# Fitting a helical minibinder to a Thermoplasmata multidrug transporter

A methionine juts from the last helix of the target, its greasy side chain flanked in sequence by an aspartate and an arginine. It belongs to a multidrug transporter from Thermoplasmata, of which our sequence may be just one domain. The binder has 69 residues and meets it with two helices.

Target: MKNRENMSAEDLRKESDWALFRERRQEWIGKYYTRLLTECAEDLYGPGTPSERFWNLEKHIREKKRILWRLDEFSRTTMHRVITDMLELNVITFADLEGFSDLFTECVKDALDMRKSIPD

Starting binder: MPGLTKSEKELRKKRIKTLKFVTQLLINNTKKYIRMLADGKSSDAELFRQYMAVVEAGSWVELRAGLLQ

Structure prediction before any mutation:
């Protein structure tokens, strides 16, 4: 990190946003795990034979693991994508981004808009 | 592709179509960013916002290309 007396306003904005992300990320990831555990309980105790429930649970965990690995990325360069992913997954809302810079929030909104145009 | 089911062939066609789409999205956003740099009329914030659009499109190209591996 640059010496503070040599940091631009842009550098200070980026470091402020990063500090907030560092403070908030574990709580946000925890919300997703809680949701995942609820979904897994539904697989485990839901309809189906014991064999069907077991393999549905295994498939559910396997599929969600890839998402979890992406959400767990922890770097300044991936912060924007991780937060956009969390918004898209409804793990967080824009209210959770209180304190982040307006420019960062605008970039996240742009990313969400771009994602809407991309075919599934 | 040899060994692909009908369902797998349809999925692969869809993935190629999407890869073409996000590639064009990257190209268009990159051209816009270059124009903004060249004309010198954009603020630092406007340049950063367009730079992030390029980064977002690029990440989609990477993701969608990886699905075809």
């Amino acid at each position: 990190m640059k010496n503070r007396e040599n940091m631009s306003a842009e550098d200070l904005r980026k470091e402020s946003d990063w500090a907030l992300f560092r403070e908030r990320r574990q709580e946000w990831i925890g919300k997703y795990y809680t949701r995942l555990l609820t979904e897994c309980a539904e697989d485990l105790y839901g309809p189906g034979t014991p064999s069907e429930r077991f393999w549905n649970l295994e498939k559910h965990i396997r599929e969600k693991k890839r998402i979890l690995w992406r959400l767990d990325e922890f770097s300044r360069t991936t912060m924007h994508r991780v937060i956009t992913d969390m918004l898209e997954l409804n793990v967080i809302t824009f209210a959770d981004l209180e304190g982040f810079s307006d420019l960062f929030t605008e970039c996240v909104k742009d990313a969400l808009d771009m994602r809407k145009s991309i075919p599934d | 592709m040899p060994g692909l089911t009908k369902s797998e062939k349809e999925l692969r066609k869809k993935r190629i179509k999407t890869l073409k789409f996000v590639t064009q999205l990257l190209i268009n956003n990159t051209k816009k960013y270059i124009r903004m740099l060249a004309d010198g009329k954009s603020s630092d914030a406007e340049l950063f916002r367009q730079y992030m659009a390029v980064v977002e499109a690029g990440s989609w190209v990477e993701l969608r290309a990886g699905l075809l591996q």

Every structure here is computed, and every effect on binding comes from a model's assessment of the predicted interface, with nothing measured. A script chooses the edits and applies them to the current lead, the best design so far.

## 1. Positions 14 and 60

We change K to N at position 14 and W to V at position 60. In the starting binder, K14 hydrogen-bonds to the backbone of target D120, and W60 lies against target R115 and I118.

This variant is predicted to bind better and becomes the current lead. N14 has no stable partner, V60 keeps only I118, and binder R64 trades a backbone hydrogen bond to target P119 for a salt bridge with D120. Shedding bulk may let the helices settle differently, but we cannot credit either edit alone.

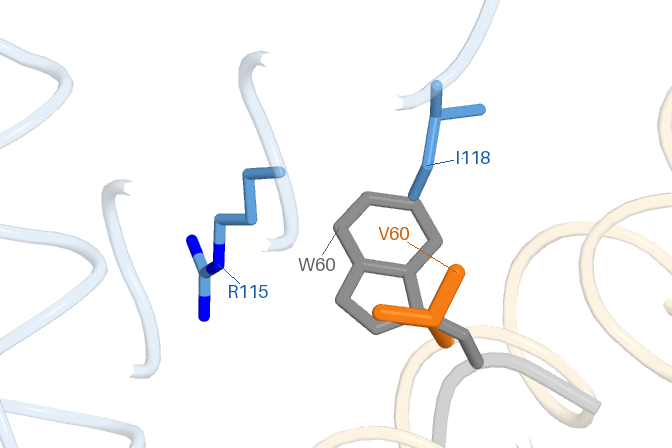
W to V at position 60 beside target R115 and I118, with the old side chain gray, the new one orange and target residues blue. Here and below, any dashes link polar atoms that lie close in one sampled model; the description keeps to bonds found in a majority of the models.

## 2. Positions 55 and 64

The edits are V to Q at position 55 and R to L at position 64. V55 grazes target H80, while R64 pairs with target D120.

The model classes this variant as strongly affinity-reducing, so the lead stays. Q55 rests against H80, but L64 finds no lasting contact. The lost salt bridge is a plausible cost, though a polar residue at 55 could also be responsible.

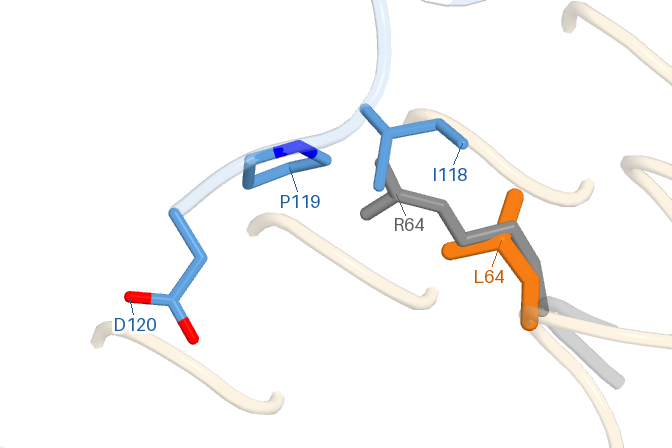
R to L at position 64, with target I118, P119 and D120.

## 3. Position 60

We change V to L at position 60, where the valine reaches only target I118.

The leucine variant is expected to engage the target more tightly and takes over as lead. L60 spans target M114, R115 and I118, and binder F21 regains a contact with target S117. The extra carbon probably gives enough reach to cover this patch, including the nonpolar stem of the arginine.

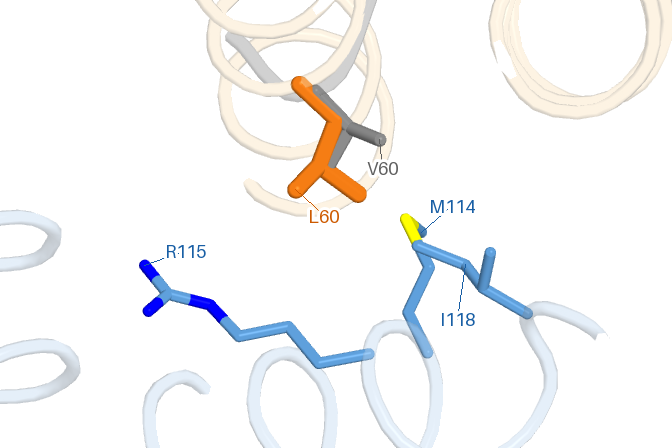
V to L at position 60, with target M114, R115 and I118.

## 4. Positions 22 and 52

This variant takes V to I at position 22 and M to L at position 52. V22 leans on target I118, and M52 lies across target H80 and C107.

With both edits, we see far looser predicted binding and keep the lead. The model cannot place the binder reliably, leaving no contacts to interpret. Either the added methyl at 22 or the branching at 52 might crowd the interface.

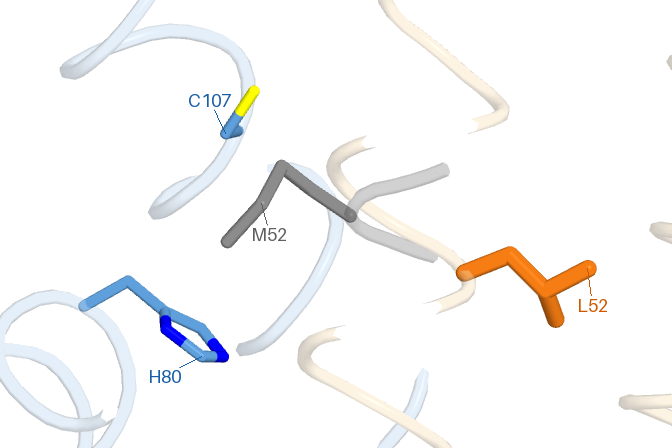
M to L at position 52, overlaid on the lead's pose, with target H80 and C107.

## 5. Position 21

We change F to M at position 21, in the first helix. The ring covers target S117, I118 and P119.

Predicted binding is essentially unchanged, and the lead keeps F21. M21 retains only P119, and binder R49 loses its packing against target E106. The contacts do not explain why this costs so little, but the ring appears dispensable.

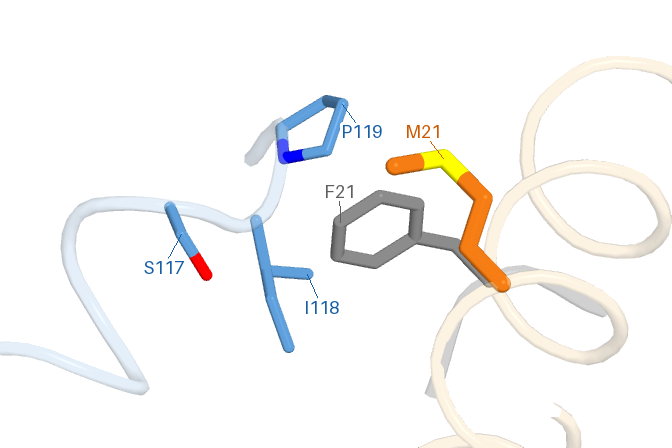
F to M at position 21, with target S117, I118 and P119.

## 6. Positions 45 and 56

The edits are A to M at position 45 and E to D at position 56. A45 sits against target L103. E56 runs past target A111 and M114 and forms a salt bridge with R115.

The computed call is weaker binding, so neither edit is kept. M45 only brushes L103, while D56 hydrogen-bonds to target H80 and loses the R115 bridge. Aspartate may be too short to reach the arginine, although the methionine could share the blame.

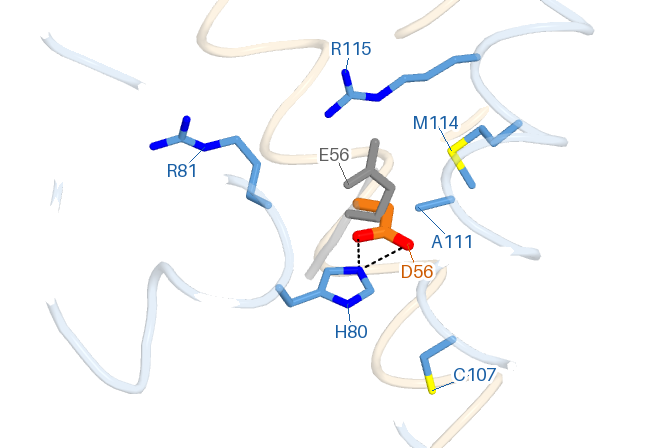
E to D at position 56, with target residues including H80, A111, M114 and R115.

## 7. Position 57

We change A to S at position 57, whose methyl group meets target M114.

This variant is predicted to be a much worse binder, and the lead stands. No trustworthy complex emerges. The site probably wants a small nonpolar group, since a hydroxyl pressed against methionine would give up water without gaining a good partner.

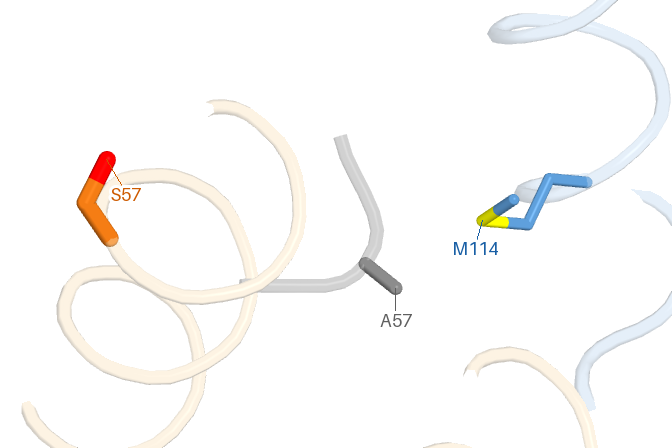
A to S at position 57, overlaid on the lead's pose, with target M114.

## 8. Positions 49 and 57

Here we take R to H at position 49 and A to G at position 57. R49 lies along target L103, E106 and C107 and forms salt bridges with E106 and D110. A57 touches target M114.

The pair is modelled as sharply affinity-reducing and is dropped. The binder's placement becomes uncertain. Histidine lacks arginine's reach and dependable charge, while glycine removes the methyl and tends to loosen a helix, so either edit could account for it.

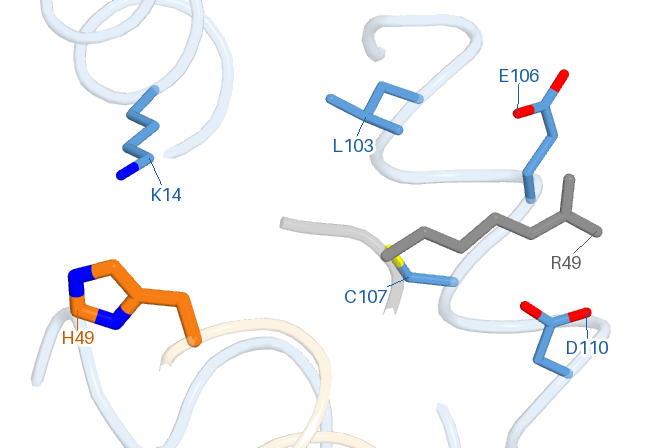
R to H at position 49, overlaid on the lead's pose, with target residues including L103, E106, C107 and D110.

## 9. Position 60

We change L to M at position 60, where leucine covers target M114, R115 and I118.

The methionine variant is expected to engage the target less tightly, so L60 stays. M60 holds R115 and I118 but loses M114, and binder F48 slips off target K14. Of the residues tried here, only leucine contacts M114, which suggests that shape matters more than size alone.

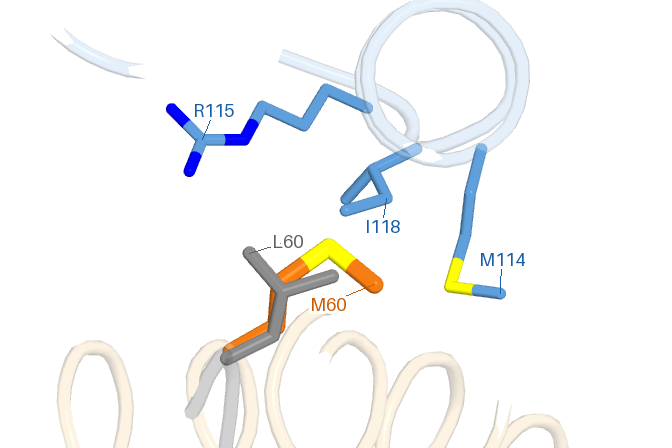
L to M at position 60, with target M114, R115 and I118.

## 10. Positions 21 and 59

The edits are F to W at position 21 and S to Y at position 59. F21 rests on target S117, I118 and P119, and S59 makes glancing contact with target R70 and R81.

Introducing both gives far looser predicted binding, and the lead is retained. The model finds no convincing arrangement. Both edits add bulk, so crowding is a reasonable guess, but we cannot say at which position.

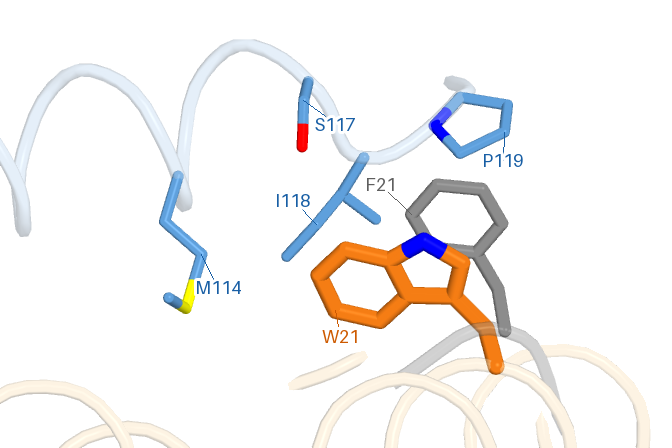
F to W at position 21, overlaid on the lead's pose, with target M114, S117, I118 and P119.

## 11. Positions 63 and 64

We change L to E at position 63 and R to W at position 64. L63 lies against target R70, and in this lead R64 only skims target I118.

Binding is predicted to be impaired, and we keep the lead. E63 does form a salt bridge with R70, while W64 still only skims I118. An exposed ion pair may not repay the loss of leucine's packing, and the tryptophan gains little for its size.

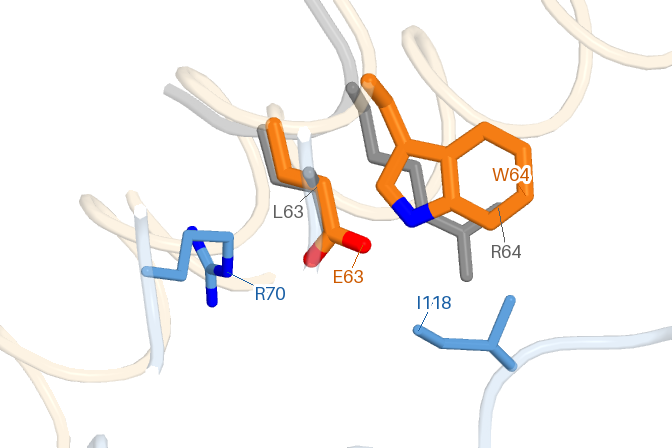
L to E at position 63 and R to W at position 64, with target R70 and I118.

## 12. Positions 48 and 55

This variant takes F to I at position 48 and V to L at position 55. F48 nestles among target K14, L103 and C107, while V55 lightly touches target H80.

The computed call is greatly weakened binding, so the lead holds. The complex is too uncertain to read. Losing the ring at 48 or lengthening the side chain at 55 could each disturb the fit.

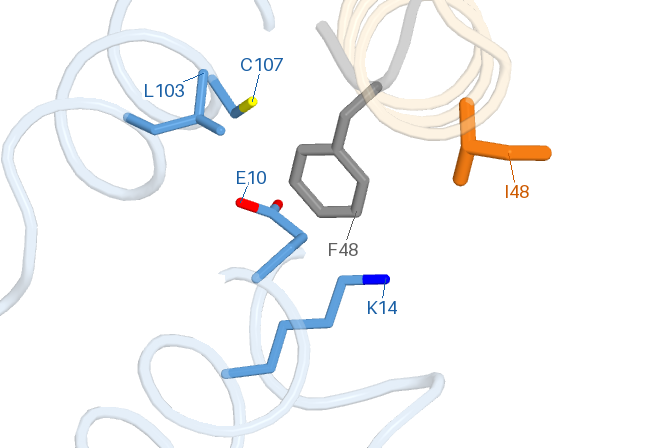
F to I at position 48, overlaid on the lead's pose, with target E10, K14, L103 and C107.

## 13. Position 48

Now we make F to I at position 48 alone, removing the ring that meets target K14, L103 and C107.

This variant is predicted to bind about as well as the lead, which keeps F48. I48 holds L103 and picks up target E10, while binder A45 loses L103. Another hydrophobic group apparently serves here, which points to leucine at 55, alone or combined with I48, as the previous variant's problem.

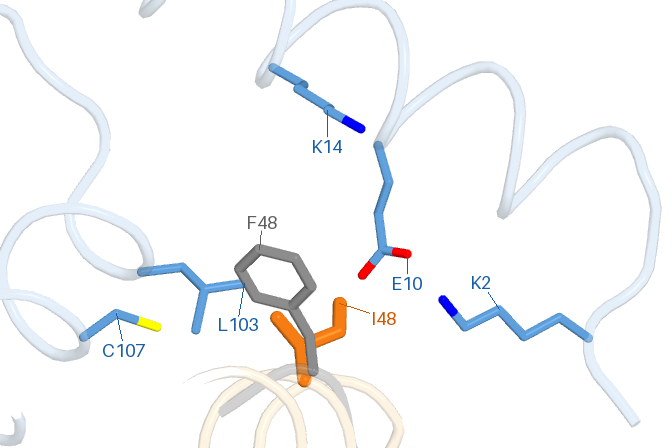
F to I at position 48, with target residues including E10, K14, L103 and C107.

## 14. Positions 52 and 63

The edits are M to Y at position 52 and L to A at position 63. M52 contacts target H80 and C107, and L63 contacts target R70.

The model classes the pair as affinity-reducing, and neither edit goes forward. Y52 keeps the same partners, whereas A63 only brushes target R66 and R70. Lost packing at 63 is a likely contributor, though the tyrosine may also be too bulky.

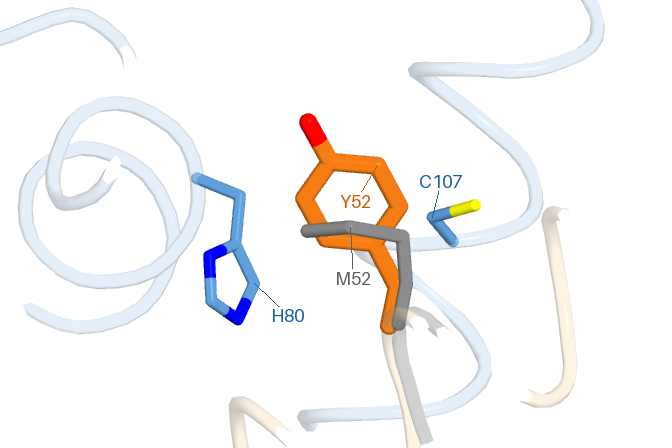
M to Y at position 52, with target H80 and C107.

## 15. Positions 52 and 53

We change M to A at position 52 and A to N at position 53. M52 sits against target H80 and C107, and A53 just reaches target M114.

This variant is expected to engage the target more tightly and becomes the current lead. A52 keeps both partners and adds a backbone hydrogen bond to H80, while N53 settles against M114. Binder V55 now meets target T78, and binder S59 hydrogen-bonds to target R70 and R81. A smaller residue at 52 may let the helix sit closer, though the edits are not tested separately.

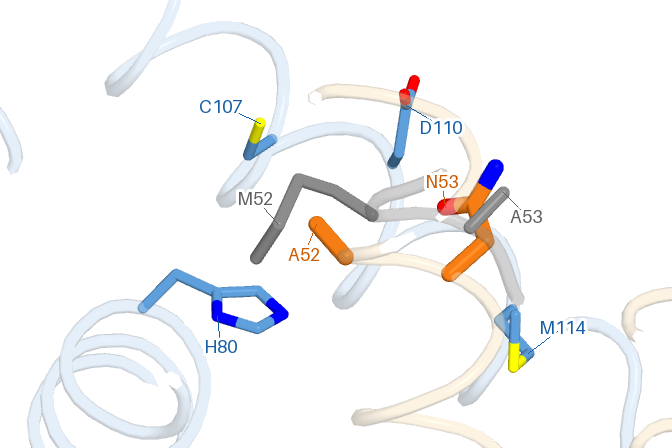
M to A at position 52 and A to N at position 53, with target H80, C107, D110 and M114.

## 16. Position 53

We change N to D at position 53, where the amide lies against target M114.

With this edit, predicted binding is far looser, so N53 stays. The model no longer docks the binder with confidence. Since the shape hardly changes, charge is the likely cause: the carboxylate would sit beside a methionine and near target D110.

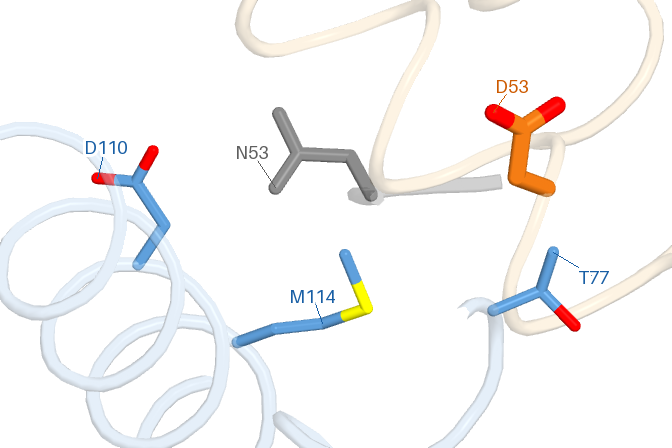
N to D at position 53, overlaid on the lead's pose, with target T77, D110 and M114.

## What the target wants

The best design overall is variant 15, which has a confidently modelled interface and is predicted to bind far better than the start. It carries K to N at position 14, M to A at 52, A to N at 53 and W to L at 60.

Final binder: MPGLTKSEKELRKNRIKTLKFVTQLLINNTKKYIRMLADGKSSDAELFRQYANVVEAGSLVELRAGLLQ

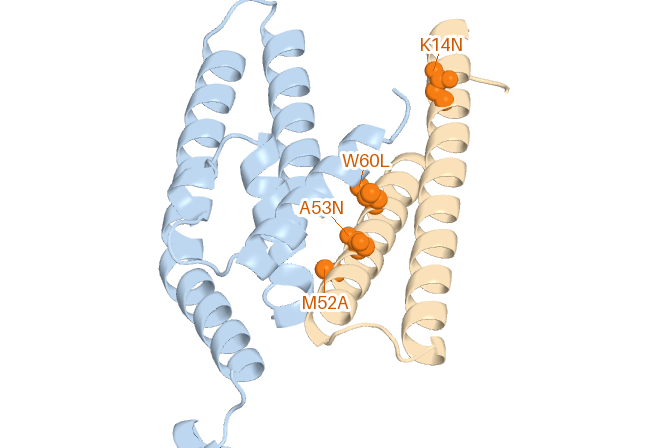
The final complex, with the target pale blue, the binder pale orange and the side chains that differ from the start as orange spheres.

The predictions favor a second helix fitted closely around target M114. Binder position 60 does best with leucine, 57 with alanine, and 53 with a neutral residue. Alanine at 52, paired with asparagine at 53, suits the surface at target H80 and C107.

They also favor keeping long, charged side chains at binder R49, facing target E106 and D110, and binder E56, facing target R115. Likewise, binder V55, S59 and L63 are best retained opposite target H80, R81 and R70. All of these are changed only in paired edits, so their individual worth is less certain. Binder positions 21 and 48, facing target P119 and L103, accept methionine and isoleucine respectively in place of their rings.

The clearest things to avoid are a hydroxyl at 57, a negative charge at 53 and, less severely, methionine or valine at 60. Added bulk at 52, 55 or 59 appears only in variants with weaker predicted binding and deserves caution.